The target is the FeS assembly SUF system protein.

Target sequence: MEEDAPSSIPPEELERLREDLVAALKTVFDPEIPVDIYELGLIYKIDVDDDRNIEIDMTLTAPGCPVAGDMPGWVENAVSSVPGVGQVKVNLTFDPPWDMSRMSDEARLALNMF

Starting binder: SMIRILFAYLAYFQANLEKFESEEELRRAIDEALEEVIAELRREGLSERQERAVRYFFRLMKDAFVYLRFR

Co-folded model of the target and the binder:
């Protein structure tokens, strides 16, 4: 007999969890452009379900870079270290393609990129 | 290379994050590491553009690690 309704995370707890996830993502740096992947705009989605399972959609600055292919694993590890996180799924996508307009203004200015 | 140096410091602070007992101690350690890196790179001919990038890298790292350690 199916007896449980899906639980909801309290709004304050969800907000704190999202802040912790963003901070964890900011510890992951791109090996080609030495900026964290959140400031680079490589994170397309951060989804948190009612069981605190995390789904990340992300991309890479260059699809063909062999070292960059390890980055989804680095993201999984960083996100998994956040207290209260359940299962972590990282999806790599190239749609839409990444470009420099996704970088924060601060990142572009600091690297002198237009 | 400059990027290998930056990632060596990133790995160091990631691995040693738990040993810092206050926000001030961690911030100071990262600031001191930054100035050591800048001084060393200047001996090799650090451009203004490169220096801004190094300082930005360290600021991003500092803010993230301070938050995660002391949140």
């Amino acid at each position: 007999m199916e007896e449980d309704a899906p639980s909801s995370i309290p709004p304050e707890e969800l907000e704190r969890l999202r802040e912790d996830l963003v901070a964890a993502l900011k510890t992951v740096f791109d090996p080609e452009i030495p900026v964290d992947i959140y400031e680079l705009g490589l994170i397309y989605k951060i989804d948190v379900d009612d069981d605190r399972n995390i789904e990340i959609d992300m991309t890479l600055t260059a699809p063909g870079c062999p070292v960059a292919g390890d980055m989804p694993g680095w993201v999984e590890n960083a996100v998994s270290s956040v207290p209260g996180v359940g299962q972590v799924k990282v999806n790599l996508t190239f749609d839409p393609p990444w470009d420099m307009s996704r970088m924060s203004d601060e990142a572009r200015l600091a690297l002198n990129m237009f | 290379s400059m990027i290998r140096i930056l990632f060596a410091y990133l790995a160091y602070f990631q691995a040693n994050l738990e040993k810092f007992e206050s926000e001030e101690e961690l911030r100071r350690a990262i600031d001191e590491a930054l100035e050591e890196v800048i001084a060393e790179l200047r001996r090799e001919g650090l451009s203004e553009r490169q220096e801004r990038a190094v300082r930005y890298f360290f600021r991003l790292m500092k803010d993230a690690f301070v938050y995660l350690r002391f949140r």

Every structure and every effect on binding described here comes from computation, not from experiment.

Is predicted binding diminished in the binder mutant R49->K?

No; it is enhanced, and this mutant becomes the template for further mutations. In helix 3, R49 only grazes the target's L111 and N112, whereas lysine settles against N112. Its slimmer tip may fit there more easily while keeping the positive charge.

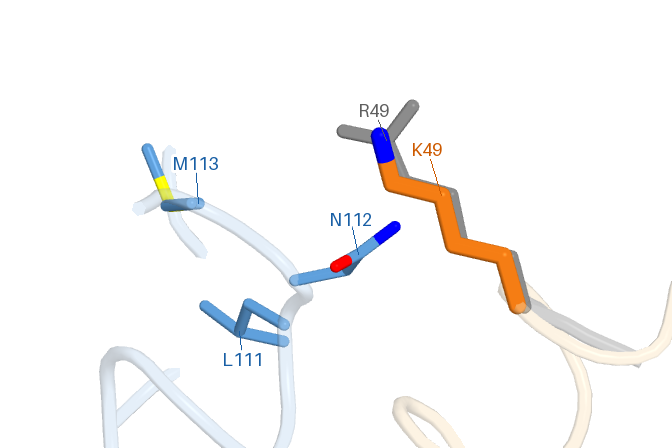
R49->K beside target L111, N112 and M113, with the old side chain gray, the new one orange and target residues blue. Each close-up shows one of several predicted models, with close polar atoms joined by dashes; the description keeps to bonds found in a majority of the models.

Would F7->R + L60->F + R71->L be worth keeping?

No, predicted binding declines sharply, and no reliable bound arrangement emerges. In the template, F7 rests on target F29 and P31, L60 on target F29 and V35, and R71 forms a salt bridge with target D20. Charge on a nonpolar patch, crowding or the lost bridge could each be responsible.

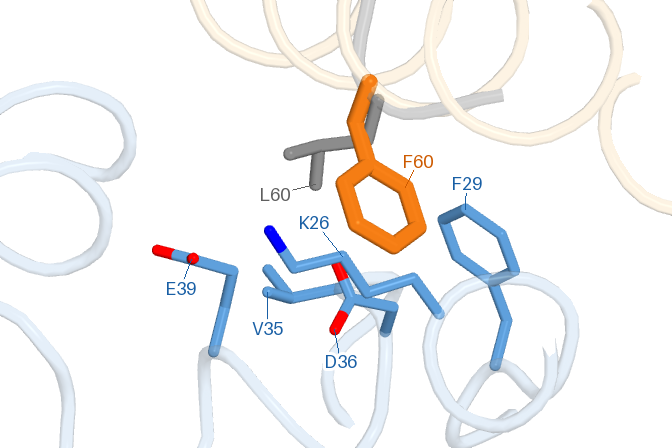
L60->F laid onto the template's pose, near target F29, V35 and E39.

Does F7->M favour or disfavour predicted binding?

It does neither, so the template stays. Methionine in helix 1 covers the target's F29 and P31 just as phenylalanine does, suggesting that the ring is dispensable. Binder I3 and L6 gain contacts with target E32 and P34, respectively, without evident benefit.

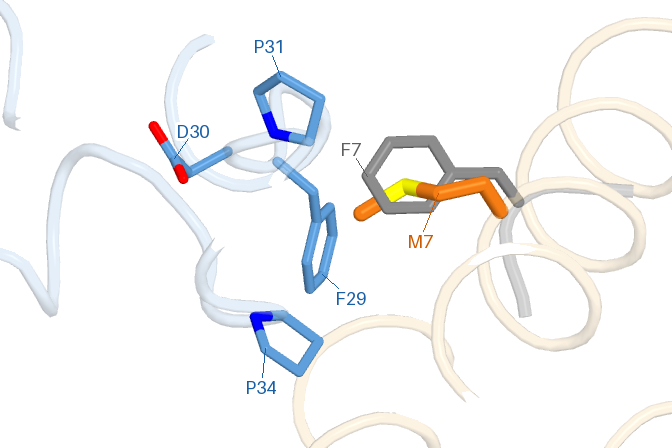
F7->M beside target F29, P31 and P34.

Is modelled binding diminished by M61->F?

Yes, greatly. M61 in helix 3 only brushes the target's F29, yet the mutant cannot be placed with confidence. A rigid ring may not fit where the flexible methionine does.

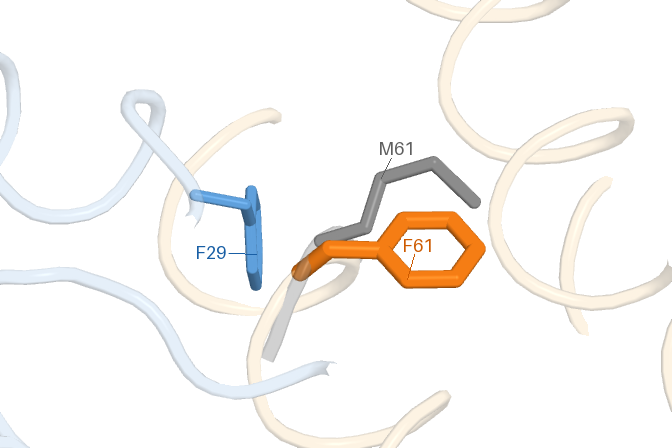
M61->F beside target F29.

If I3->R + R4->E + F7->M were adopted, would it be worth keeping?

Yes, predicted binding improves, and this becomes the template. Position 3 trades packing on target P34 for a hydrogen bond to the target's E32 backbone. M7 meets target P31 and P34, leaving F29, while position 4 has no lasting contact before or after.

The binder also shifts: its L6 reaches target P34 and F114, and its Q50 reaches M113. Binder A64 and F65 leave target K26 and T27, and binder Y56 loses a hydrogen bond to the target's A107 backbone. Since F7->M alone is neutral, the gain probably needs at least one of its companions.

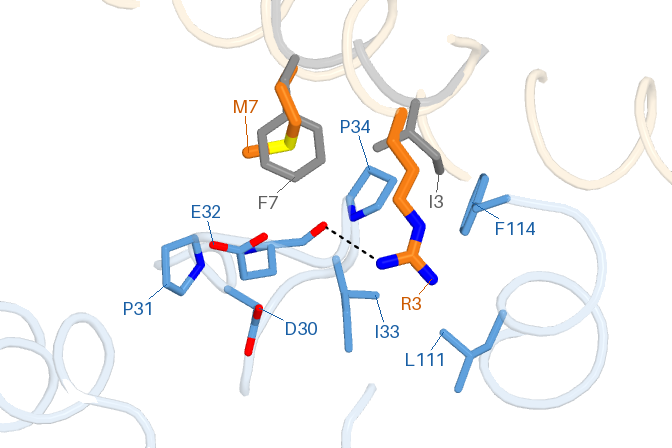
F7->M and I3->R near target P31, E32 and P34, with the earlier binder laid onto the new pose.

Does M7->L + Q50->I + Y56->H favour or disfavour binding?

It strongly disfavours predicted binding, leaving no dependable pose. The template's Y56, in helix 3, lies against target V35, E106, A107 and A110 and hydrogen-bonds to E39. Histidine may be too short to do the same, though changing M7 (on target P31 and P34) or Q50 (on target M113) could also matter.

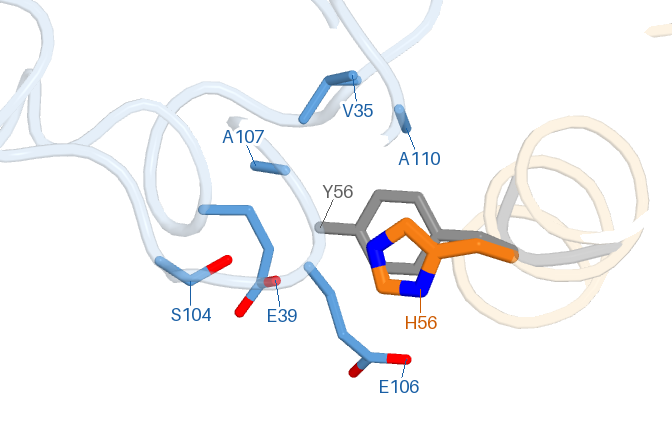
Y56->H laid onto the template's pose, near target V35, E39 and A107.

Is computed binding diminished in the L10->M + F57->L + L60->N mutant?

Yes, severely. M10 keeps target F29 and adds P34, while L57 keeps P34 but exchanges F29 for A110 and F114. N60 hardly reaches the target, where leucine lies against F29, V35 and E39. Thinner cover of this largely nonpolar patch may outweigh a new salt bridge from binder R3 to target E32.

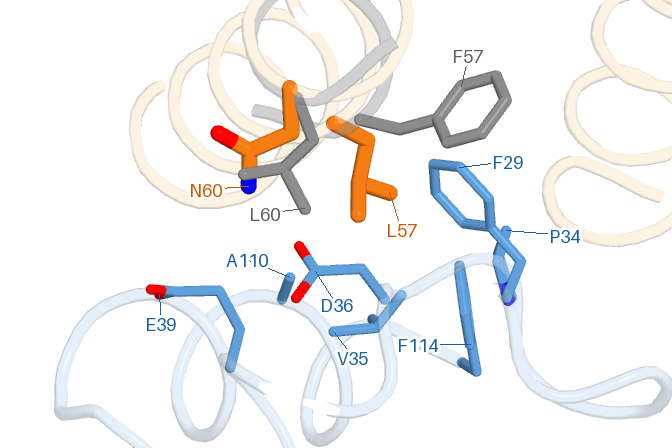
F57->L and L60->N near target F29, P34 and V35.

Would R3->F + A64->T + Y67->N be worth adopting?

No, predicted binding falls steeply, and the binder's placement becomes uncertain. Phenylalanine cannot supply R3's hydrogen bond to the target's E32 backbone, threonine adds bulk where A64 meets target T27 and F29, and asparagine removes the ring lying on target A23. Their effects cannot be separated.

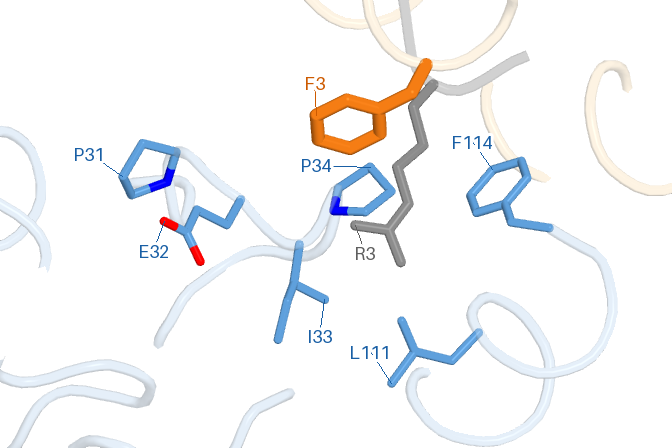
R3->F near target E32, P34 and F114.

Does Y56->W + Y67->N help or hinder modelled binding?

It hinders it. Tryptophan keeps tyrosine's neighbours but loses the hydrogen bond to target E39, and position 67 moves from target A23 to T27. Binder R59 also loses its salt bridge to target E106, and binder F57 leaves target F29, perhaps because the larger ring displaces helix 3.

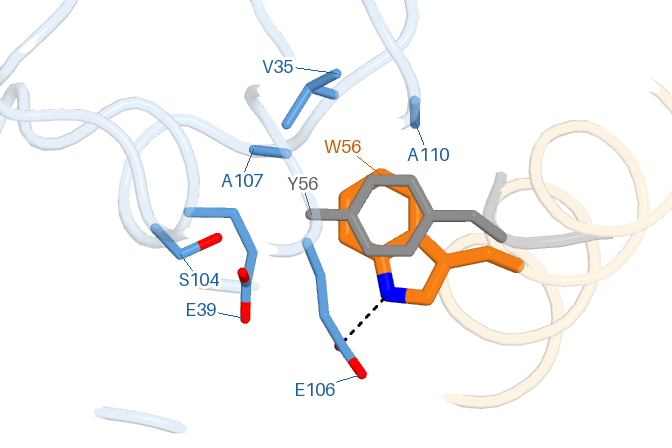
Y56->W among target V35, E39, E106 and A110.

Is predicted binding diminished by Y56->S?

Yes, drastically, and no convincing complex forms. Serine retains a hydroxyl but lacks the ring that lies on target V35, E106, A107 and A110 and carries that hydroxyl to E39. This lone mutation suggests that tyrosine's bulk and reach are central to the interface.

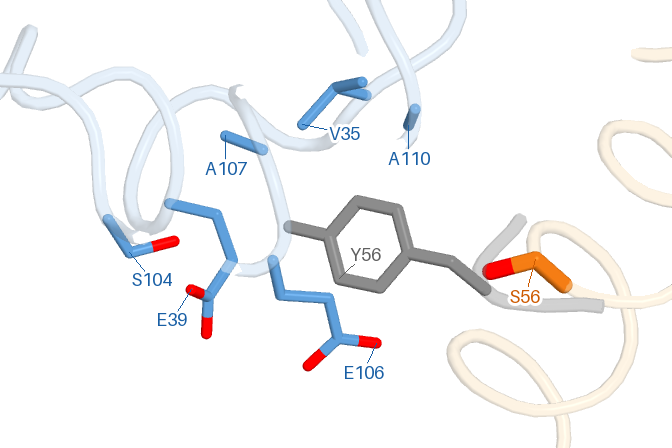
Y56->S among target V35, E39, A107 and A110.

If Q50->Y + R59->H + A64->E were adopted, would it be worth keeping?

No, computed binding declines greatly, with no trustworthy pose. Histidine probably cannot maintain R59's salt bridge to target E106, and glutamate brings size and charge where A64 sits against target T27 and F29. Tyrosine might also disturb Q50's contact with target M113.

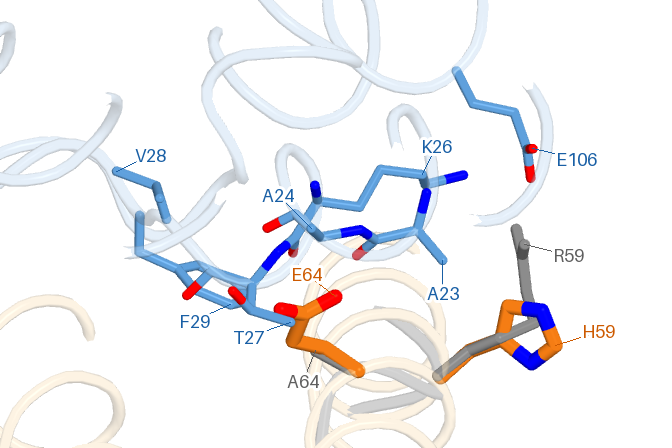
A64->E and R59->H laid onto the template's pose, near target T27, F29 and E106.

Does L60->S favour or disfavour predicted binding?

It disfavours it heavily. Serine hydrogen-bonds to target D36 but gives up leucine's packing on F29, V35 and E39. Binder Y56 loses its bond to target E39, and binder L6 and A53 leave target P34 and F114. The polar contact seems a poor substitute for hydrophobic filling.

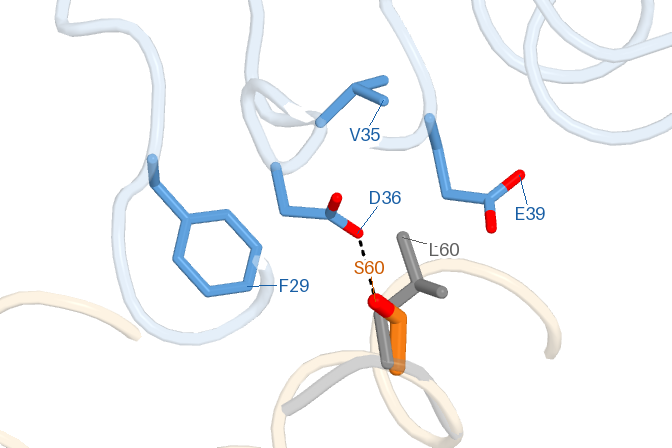
L60->S near target F29, V35, D36 and E39.

Is modelled binding diminished in the K49->E + L60->K mutant?

Yes, it is diminished. Position 49 touches target M113 with either charge. K60 keeps target E39 but loses F29 and V35, and it sits near the target's positively charged K26. The contacts point to position 60, although the pair does not isolate it.

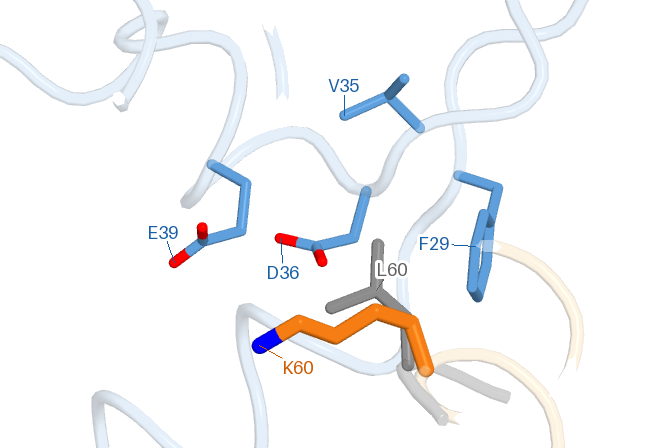
L60->K near target F29, V35 and E39.

Would E18->G + L34->A be worth keeping?

Yes, predicted binding improves, and both mutations join the template. Neither position 18 in helix 1 nor position 34 in helix 2 has a persistent target contact, before or after. The contacts do not explain the gain.

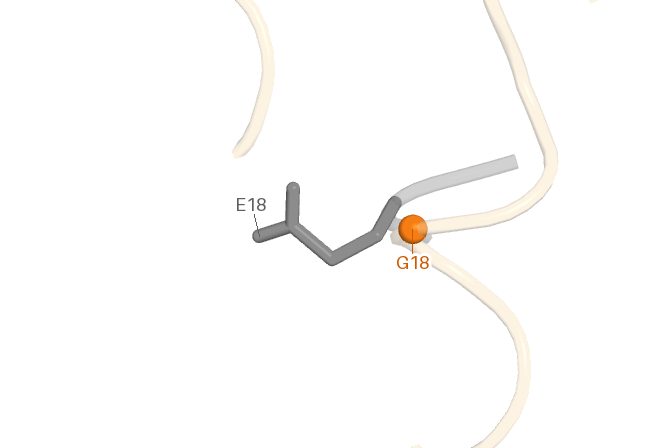
E18->G, with no target residue close enough to draw.

Does M7->R + L60->Q favour or disfavour computed binding?

It strongly disfavours it. R7 exchanges packing on target P31 and P34 for a hydrogen bond to the E32 backbone. Q60 exchanges target F29, V35 and E39 for a hydrogen bond to D36. Binder Y56 and F57 also leave target V35 and F29. Again, polar bonds apparently fail to repay lost packing.

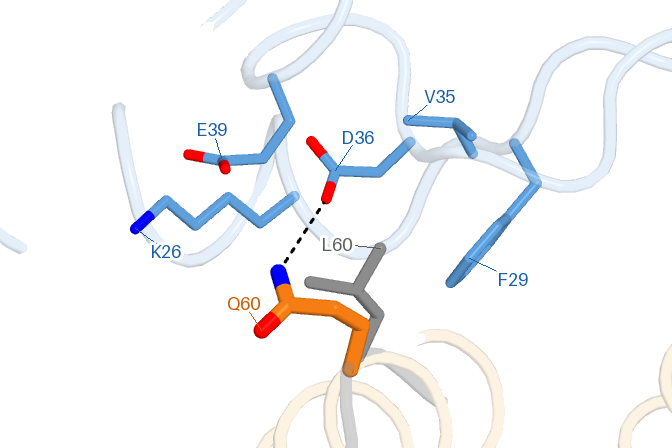
L60->Q near target F29, V35 and D36.

Is predicted binding diminished by Y67->F?

No, it is about the same, and the template is retained. Late in helix 3, the ring still rests on target A23 and A24, though contact with T27 goes. This hydroxyl appears to contribute little.

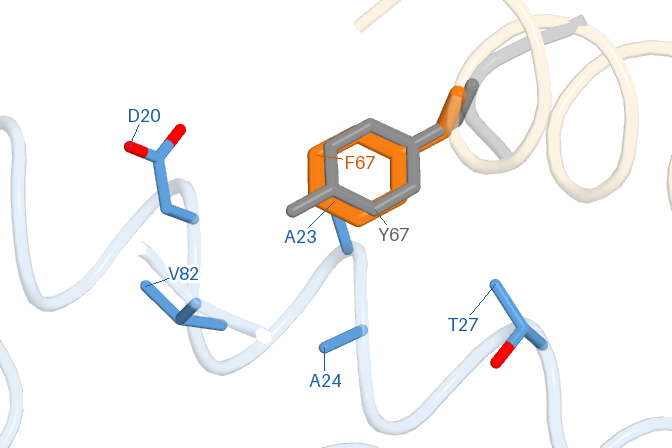
Y67->F beside target A23, A24 and T27.

Would L6->F + K49->E + F57->L be worth adopting?

No, modelled binding declines. F6 keeps target P34 but loses F114, E49 only skims target M113, and L57 swaps target F29, P34 and F114 for A110. Binder Q50 and V54 pick up F114, apparently without compensating. Both mutants carrying F57->L lose that position's contact with F29, hinting that the ring matters.

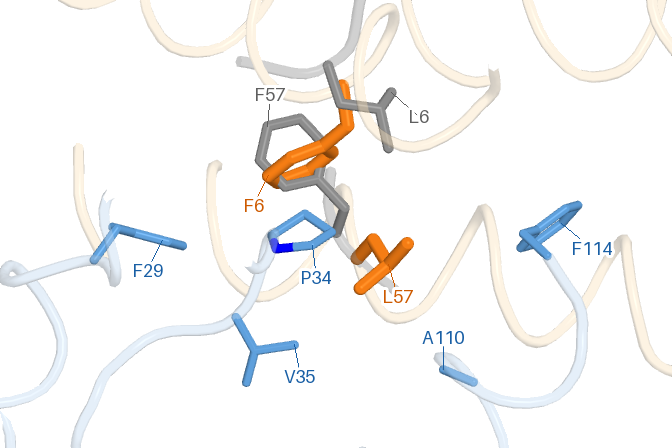
F57->L and L6->F near target F29, P34 and F114.

Does Y9->F favour or disfavour predicted binding?

It disfavours it greatly. Neither residue at this helix 1 position holds a target contact, yet the binder shifts: its M2 and L6 leave target F114, and its M7 leaves target P31. The hydroxyl may help position the helix, but the contacts do not show how.

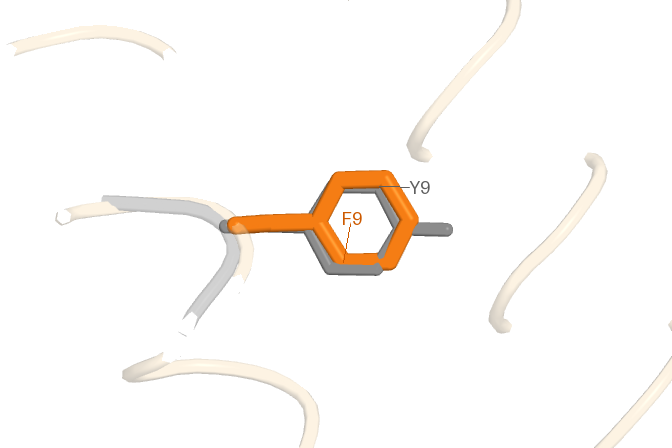
Y9->F, with the earlier binder laid onto the new pose and no target residue close enough to draw.

The best design carries I3->R + R4->E + F7->M + E18->G + L34->A + R49->K. It is predicted to bind far better than the starting binder, through a confidently modelled interface.

Final sequence: SMREILMAYLAYFQANLGKFESEEELRRAIDEAAEEVIAELRREGLSEKQERAVRYFFRLMKDAFVYLRFR

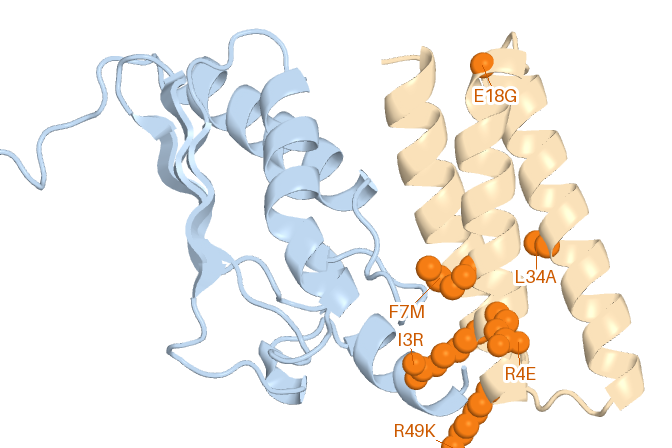
The final complex, with the target pale blue, the binder pale orange and side chains that differ from the start as orange spheres.

The predictions favour a binder whose helix 3 covers the target's F29, P34 and V35 with well-fitted hydrophobic side chains. The clearest preferences are tyrosine at 56, which both packs and hydrogen-bonds to target E39, and leucine at 60. Combined mutations suggest, less firmly, an aromatic ring at 57, arginine at 59 to pair with target E106, and a small residue at 64. Lysine is preferred to arginine at 49, and either tyrosine or phenylalanine serves at 67.

On helix 1, the favoured design lays M2, R3 and L6 against target F114, M7 against target P31 and P34, and L10 against target F29. The predictions argue against shrinking Y56, making position 60 polar or charged, and putting phenylalanine at 61 or 9, even though those last positions make little or no contact with the target.